# A nanobody against the helical face of proteasome assembly chaperone 1

The surface this nanobody covers is formed by neighboring helices and a nearby loop, where aromatic side chains lie among acidic ones. It belongs to proteasome assembly chaperone 1 from Chrysomelinae.

Target sequence: MSSCLFGEIVEPTTRALVNEDIDFPPYVEVPQEWEGNTEVPKEVDTLIFLETDNLNKIFSSCIIHDNKPVCKLKNGGIKIFNVGDDKYIVTFFEEKQFNTGQIVEALSDWIFIAENIYTITTDSICKYQNFDLVDHPSSVIRIISNSSTRNTLEYVQLEPPNLVTGLGSSVLTYCIHMKMRKCTLFIAYMDISPLDFLNSGAILSLLKKLKIKVRNSHIQDNNVLASNLYI

Starting nanobody: QVQLVEYGGGSVQAGGYLRLSCVASGSDYPILRMGWYRQAPGKERELVASIDFLGNANYADSVKGRFTISRDNAKNTVYLQMNSLKPEDTAVYYCAATIPRLSGKLYWGQGTQVTVSS

The two are predicted to dock like this:
Amino acid sequence: MSSCLFGEIVEPTTRALVNEDIDFPPYVEVPQEWEGNTEVPKEVDTLIFLETDNLNKIFSSCIIHDNKPVCKLKNGGIKIFNVGDDKYIVTFFEEKQFNTGQIVEALSDWIFIAENIYTITTDSICKYQNFDLVDHPSSVIRIISNSSTRNTLEYVQLEPPNLVTGLGSSVLTYCIHMKMRKCTLFIAYMDISPLDFLNSGAILSLLKKLKIKVRNSHIQDNNVLASNLYI
Amino acid sequence: QVQLVEYGGGSVQAGGYLRLSCVASGSDYPILRMGWYRQAPGKERELVASIDFLGNANYADSVKGRFTISRDNAKNTVYLQMNSLKPEDTAVYYCAATIPRLSGKLYWGQGTQVTVSS
Repeated sequence: MSSCLFGEIVEPTTRALVNEDIDFPPYVEVPQEWEGNTEVPKEVDTLIFLETDNLNKIFSSCIIHDNKPVCKLKNGGIKIFNVGDDKYIVTFFEEKQFNTGQIVEALSDWIFIAENIYTITTDSICKYQNFDLVDHPSSVIRIISNSSTRNTLEYVQLEPPNLVTGLGSSVLTYCIHMKMRKCTLFIAYMDISPLDFLNSGAILSLLKKLKIKVRNSHIQDNNVLASNLYI
Repeated sequence: QVQLVEYGGGSVQAGGYLRLSCVASGSDYPILRMGWYRQAPGKERELVASIDFLGNANYADSVKGRFTISRDNAKNTVYLQMNSLKPEDTAVYYCAATIPRLSGKLYWGQGTQVTVSS
């Protein structure tokens, strides 16, 4: 039962949840420590949040090698990369100084201007619940979106009882609050063992569908081969 | 162009309660964080409570457990339920908000007086 009576973003209609039961310590204003060019571009076609370390490794290996971010929030674990065609990728590695609400606030100008917003997160394949599947695939991608059920790219909506939390959920919740932006959360259920690159094919396929240029990389060609050698 | 209007101030005896509200209007942008500050005569303005768009609240130590902040995003309204009021809570209470595209600038209401008699 919600303790709030006034229709805030307490009970969203989506499977993306914000953990509102966490009491933070007394408010302490932590200054934002930005580096680089913090001016938001005039046009942002696509803004993609990569929420997890394994996604950041895929990004670094297959898309951005030694290119510098346009800016970073040092004490918030955020880097923003220009990947061409007015497309930007935000990498995130959790920092203890900021919660996800504060991260969304720090990026609110980017989120406001972007035409299309995507968040990508990962979780263990063993947490994915779908009793209708006959074979268990090595990875499963599902979506939660604030747009129509005929969402682009032909991915399937996340089925009950599955739920998602984290930065992607906070971004989606903010976009629902805005009512003016399309946001799609992708959750990739995959084997997140120490060989994360063996499961990168589904993530790279998603990024290609989002029109992100993937550099020629041995990893994307070897997902099946690496799986065979692993045996 | 963004306007914040406070309601609900007044005079009350110690141990009493008041509920403040603040309505934001004139913004084409969603309100990120809303909050309440207060300023007693001869003192600097201080944060009382704030709440982000996700509903995460923060409180000054002096009001924790006695005051509750909440917001209604559909109405761009923030509330402050003030219980167990003390004479030390006497101040002008100001609503504040932050909005995208304005680099963290706080917008302020005109303030509402709260007076707590001993």

Every structure and outcome here reflects how a predictive model sees the interface, and none is a laboratory measurement. Residues are numbered sequentially along each chain, without an antibody numbering scheme. CDR1, CDR2 and CDR3 are the nanobody's binding loops. Each design makes replacements in the parent, the best nanobody so far, and is compared with it.

## CDR2 and its neighboring loops

Problem: What does F53S+L54V+N58M in CDR2 do to the starting nanobody?

Solution: Predicted affinity falls sharply, and the parent stays. Binder F53 rests against target G101, V104 and Y174, binder L54 against target V18, S170 and T173, and binder N58 against target Y27. The design cannot be placed reliably. Serine and valine probably leave too little nonpolar bulk to cover this patch.

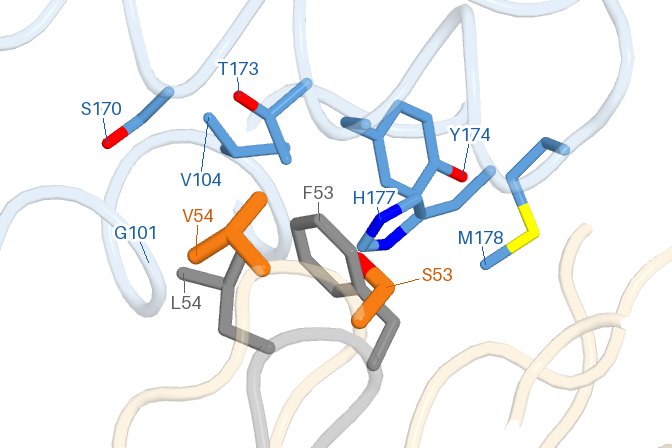
F53S+L54V near target V104, T173 and Y174, with old side chains gray, new ones orange and target residues blue. Throughout, dashed lines are the polar contacts of just the one model drawn; only those that persist from model to model count as bonds in the text.

Problem: How does I31D+F53M fare?

Solution: Predicted binding is much weaker, so neither replacement is kept. In the parent, I31 of CDR1 only grazes target H177. No dependable pose emerges, but flexible methionine may be a poor substitute for the flat ring beside target Y174, and the added charge could also cost something.

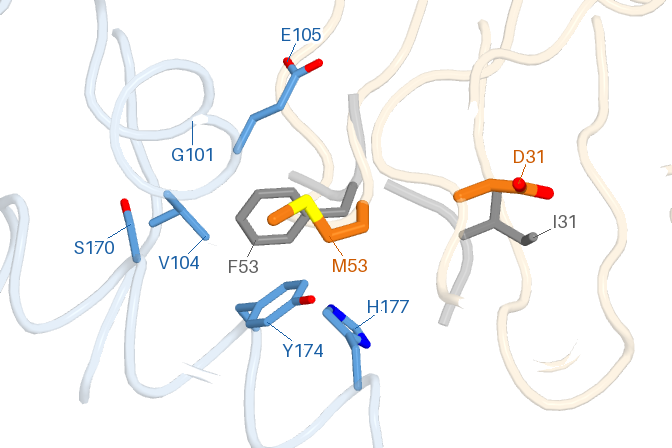
I31D+F53M with target V104, E105, Y174 and H177.

Problem: What follows from L102R+S103R+G104I in CDR3?

Solution: On this parent, the set is computed to be strongly unfavorable and is dropped. Binder L102 brushes target D109, while the other two positions have no consistent partner. These sparse contacts do not explain the result, and the new arrangement is uncertain.

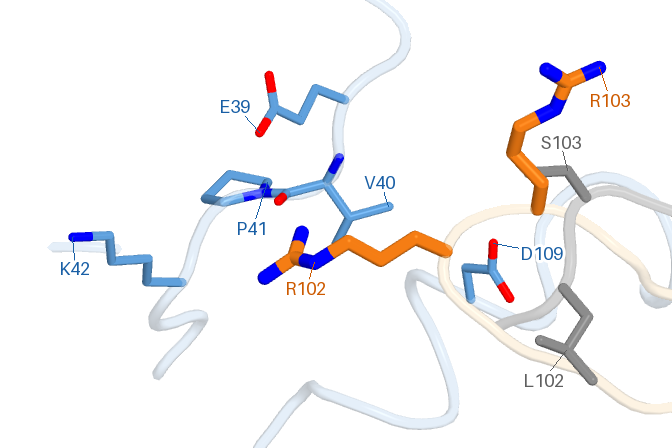
L102R+S103R overlaid on the parent's pose, near target E39, K42 and D109.

Problem: How does CDR2 respond to L54H+N58L?

Solution: The pair is predicted to destabilize the complex greatly, leaving the parent in place. Histidine puts a polar ring where leucine meets target V18, S170 and T173, and may fit poorly there. With no trustworthy pose, its effect cannot be separated from the loss of the asparagine beside target Y27.

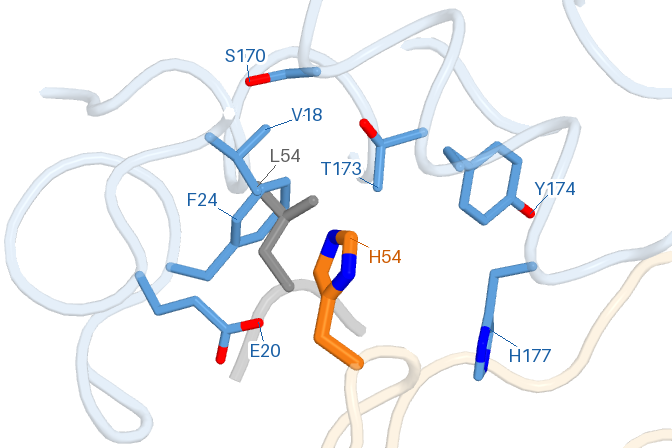
L54H among target V18, F24, S170 and T173.

## Around target E105, S108 and D109

Problem: What is the effect of L32W+R101V?

Solution: Predicted affinity drops steeply, and the design is set aside. Binder L32 lies against target S108 and Y174. Binder R101 contacts target F112 and hydrogen-bonds through its backbone to target D109. Tryptophan may be too large for the leucine's space, although the new geometry is unresolved.

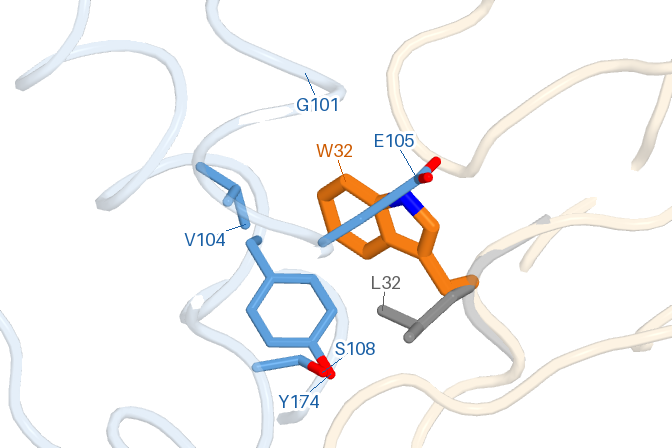
L32W overlaid on the parent's pose, beside target V104, S108 and Y174.

Problem: Where does I31N+L32S+D52Y lead?

Solution: Predicted binding is weaker, and the parent remains. Replacing binder D52 removes a negative charge close to target E105, which should ease repulsion. However, two hydrophobic CDR1 residues become polar, including the leucine against target Y174. That loss may outweigh any relief, though no reliable pose confirms it.

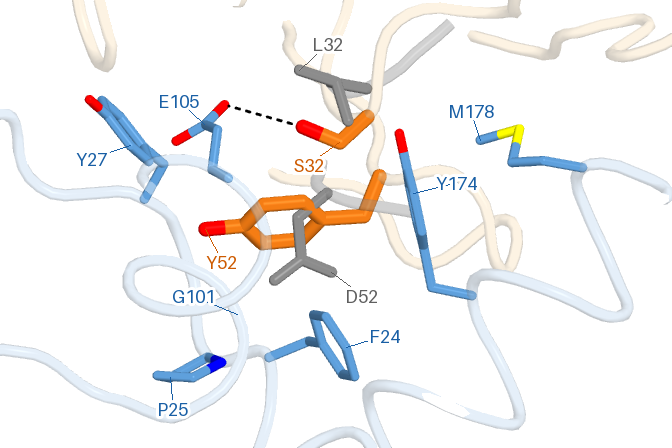
L32S+D52Y with target Y27, E105 and Y174.

Problem: How does L32N+P100M compare with the parent?

Solution: It is computed to be unfavorable and is not retained. Both original residues touch target S108, one from CDR1 and one from CDR3. The design's placement is unclear. Asparagine offers less nonpolar surface than leucine, and removing proline may loosen CDR3.

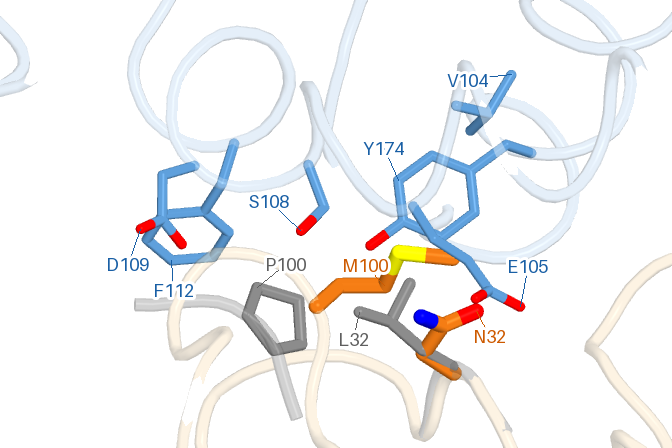
L32N+P100M overlaid on the parent's pose, near target S108, F112 and Y174.

Problem: What happens with R33V+P100T?

Solution: Predicted binding is far weaker, so the pair is discarded. Binder R33 lies against target Y27 and forms a salt bridge with target E105. Valine cannot supply that charge pairing, a plausible reason why no clear pose forms. Changing the proline beside target S108 may contribute too.

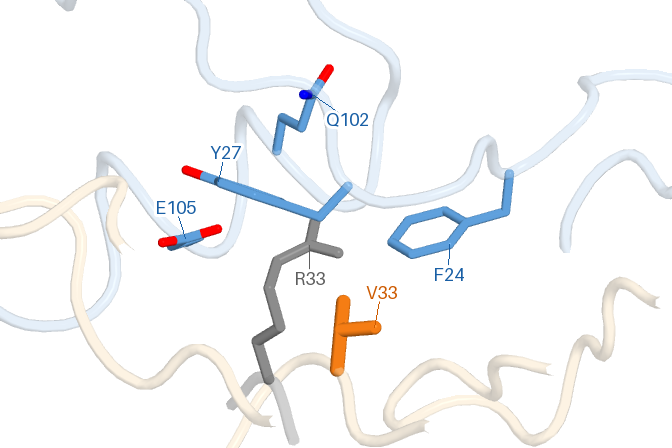
R33V beside target Y27 and E105.

## The aromatic patches and their rim

Problem: What does L54I+N58F+P100H do?

Solution: It is predicted to destabilize the complex and is left behind. The parent's residues contact the target around T173, Y27 and S108, respectively. Isoleucine stays hydrophobic but branches nearer the backbone, while the other replacements add aromatic rings. Shape mismatch is possible, but the pose is too uncertain to locate one.

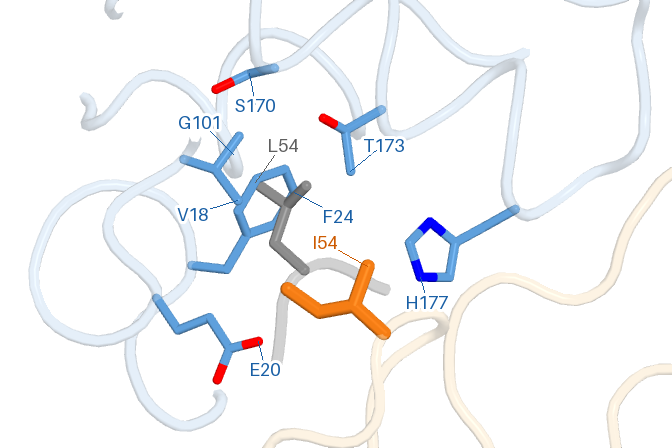
L54I near target V18, S170 and T173.

Problem: Which way does Y29F+N56S+R101Y move predicted affinity?

Solution: Predicted affinity falls, and the parent is unchanged. Binder Y29 and R101 both meet target F112, while binder N56 meets target F24. Aromatic rings could in principle suit target F112, so the old contacts offer no clear explanation, and new ones cannot be assigned.

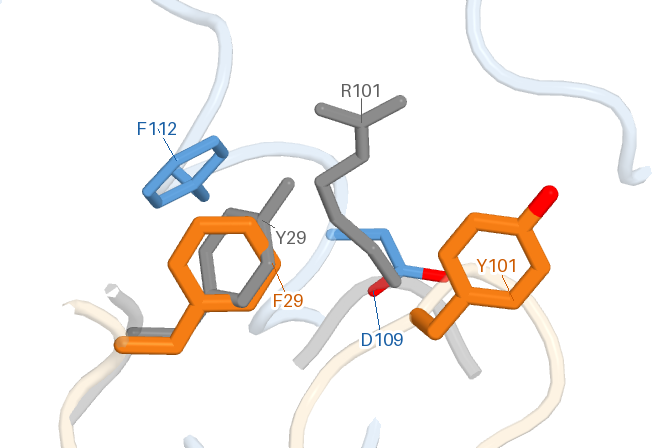
Y29F+R101Y overlaid on the parent's pose, with target D109 and F112.

Problem: What comes of S50A+F53K+L102D?

Solution: The set is computed to be highly unfavorable and is dropped. Binder S50 only skims target Y27. Lysine brings a charge to the largely nonpolar site by target V104 and Y174, and aspartate may repel target D109. Either could account for the lack of a settled pose.

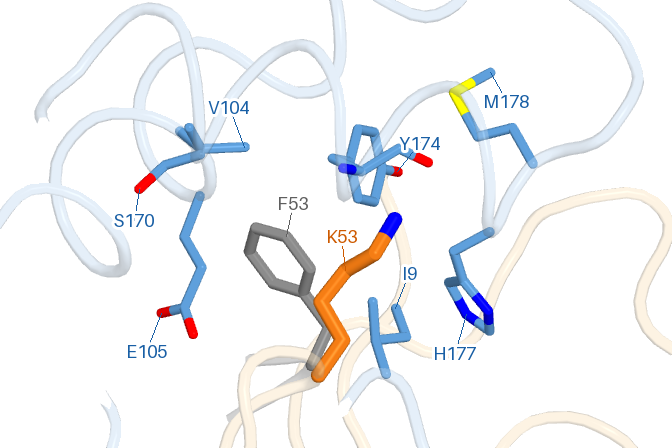
F53K overlaid on the parent's pose, among target V104, E105 and Y174.

Problem: How does P30G+R101G+L102R fare?

Solution: Predicted binding is stronger, and this design becomes the parent. Binder P30 presses against target H177 and M178, whereas glycine only grazes M178. Binder position 101 gives up its contact with target F112 but keeps its backbone hydrogen bond to target D109, and binder R102 adds another.

The pose shifts, bringing binder Y29, L32 and R33 against target M180, M178 and E105, respectively. Binder D52 no longer sits close to target E105, and binder L54 leaves target S170. The glycines may let the loops settle differently, but no replacement can be credited alone.

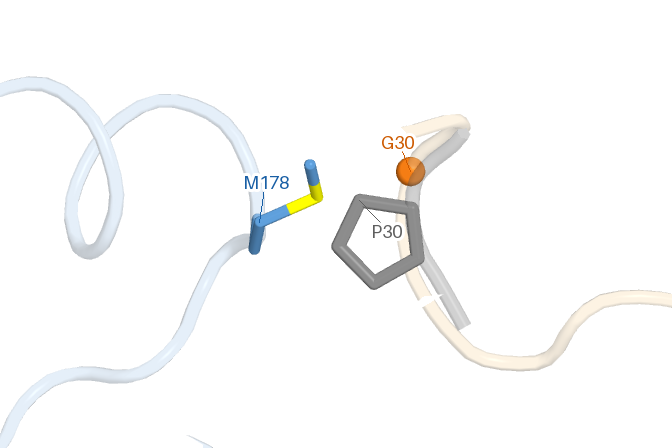
P30G beside target M178, with the earlier nanobody overlaid on this design's pose.

Problem: What does L54P+G101Y+Y107F do to this parent?

Solution: Predicted affinity falls a long way, and none of the replacements is kept. Binder L54 rests on target T173, binder G101 bonds through its backbone to target D109, and binder Y107 has no regular partner. Introducing proline and removing glycine both restrict the backbone, which may distort the loops, although their placement is unresolved.

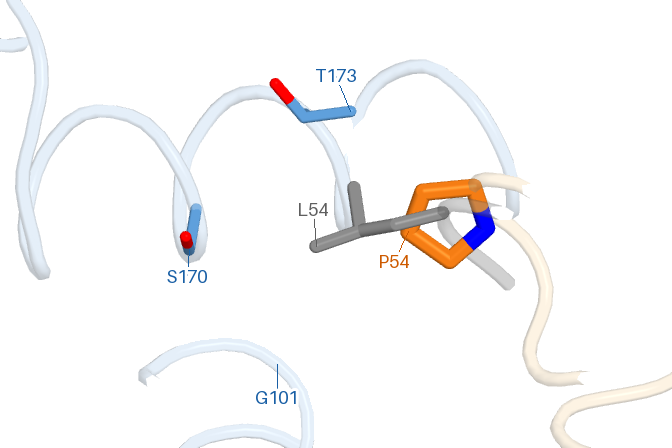
L54P overlaid on the parent's pose, near target G101, S170 and T173.

Problem: What is the result of D28T+N56I+I99L, one replacement in each loop?

Solution: The set is predicted to stabilize the complex and is carried forward. Binder T28 lightly touches target K179, where aspartate has no lasting contact. Binder position 56 skims target N99 before and after, and binder position 99 still has no consistent partner.

As the pose moves, binder I31 loses a backbone hydrogen bond to target H177, and binder L32 and F53 lose packing against target M178 and H177, respectively. The contacts do not explain the gain.

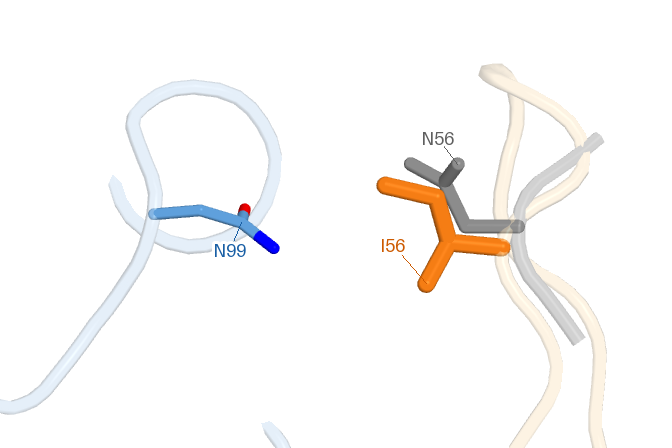
N56I beside target N99.

## CDR1 and CDR3 along the helices

Problem: How does I31M+R33V+Y107N affect the complex?

Solution: It is predicted to be severely destabilizing, so the parent stands. Binder R33 now forms salt bridges with target E29 and E105, whereas binder I31 merely brushes target M178 and binder Y107 has no steady partner. The design has no dependable pose. Losing the salt bridges is the likeliest cause, consistent with the earlier design containing R33V.

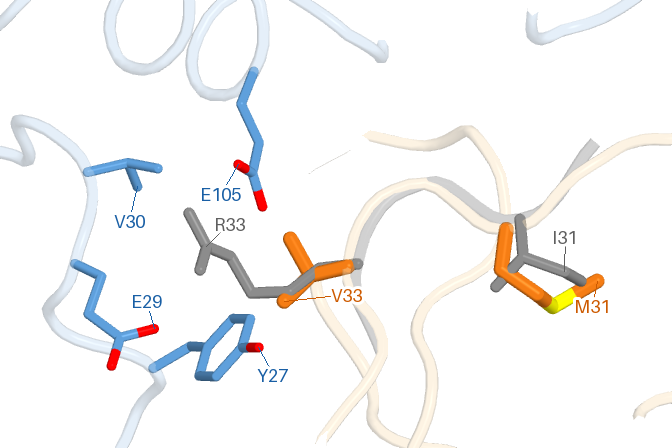
I31M+R33V overlaid on the parent's pose, with target Y27, E29 and E105.

Problem: What follows from G30P+F53V+S103G?

Solution: Predicted binding is much weaker, and the set is rejected. In the parent, G30 shares a backbone-to-backbone hydrogen bond with target M178, and the backbone of binder S103 bonds to target D109. Binder F53 covers target G101, V104, T173 and Y174. The new pose is uncertain, but valine probably cannot span that patch, and proline may no longer suit the shifted CDR1.

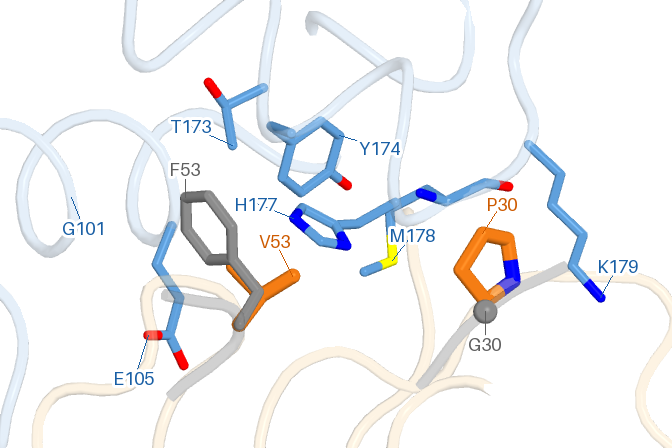
G30P+F53V overlaid on the parent's pose, near target T173, Y174 and M178.

Problem: What does S103R+G104I do in CDR3?

Solution: Predicted affinity rises, and both replacements are kept. Binder position 103 loses its backbone hydrogen bond to target D109 and now just grazes it. Binder I104 takes up such a bond and lies against target S108, where glycine has no steady contact. The pose shifts, and binder R102 reaches target I113.

Together with L102R, these same replacements are computed to be strongly unfavorable in the starting nanobody. Their value therefore appears to depend on the other changes made since.

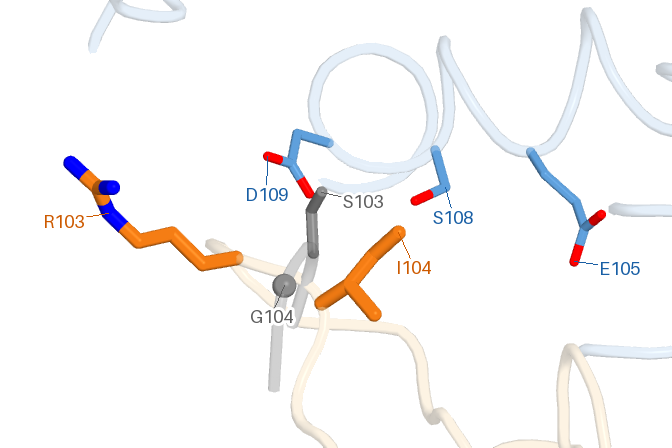
S103R+G104I near target E105, S108 and D109, with the earlier nanobody overlaid on this design's pose.

## The whole interface

The best design carries D28T+P30G+N56I+I99L+R101G+L102R+S103R+G104I. Its predicted binding is far stronger than that of the starting nanobody, and its interface is modelled with moderate confidence.

Final nanobody: QVQLVEYGGGSVQAGGYLRLSCVASGSTYGILRMGWYRQAPGKERELVASIDFLGIANYADSVKGRFTISRDNAKNTVYLQMNSLKPEDTAVYYCAATLPGRRIKLYWGQGTQVTVSS

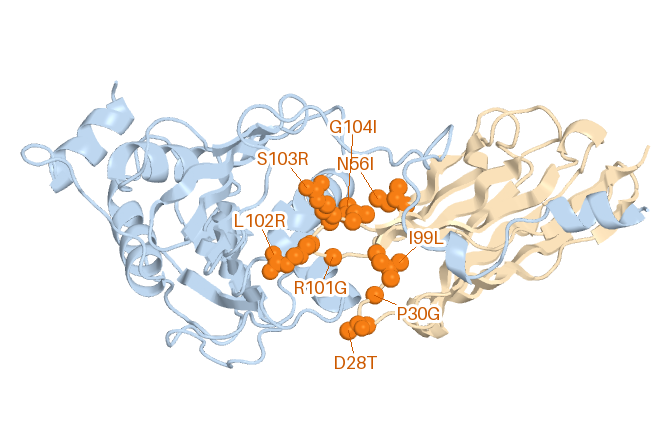
The final complex, with the target pale blue, the binder pale orange and side chains that differ from the start as orange spheres.

The predictions favor a hydrophobic center on the binder: aromatic F53 over target G101, V104, T173 and Y174, flanked by leucines at binder positions 32 and 54. Beside it, positively charged binder R33 pairs with target E105. Binder D52 again lies near that glutamate, so this like-charge pairing appears tolerable.

At the rim, binder Y29 meets target F112 and M180, binder P100 meets target M178 and M180, and binder Y37 and L106 cover target P26. In CDR3, the favored combination has glycine at 101, arginines at 102 and 103, and an isoleucine at 104 whose backbone bonds to target D109.

The predictions disfavor designs that remove the ring at binder position 53, remove the charge at 33, or replace L32, L54 or P100. Because every replacement comes with others, these preferences are inferred from combinations, and a set that is unfavorable in one parent may suit another.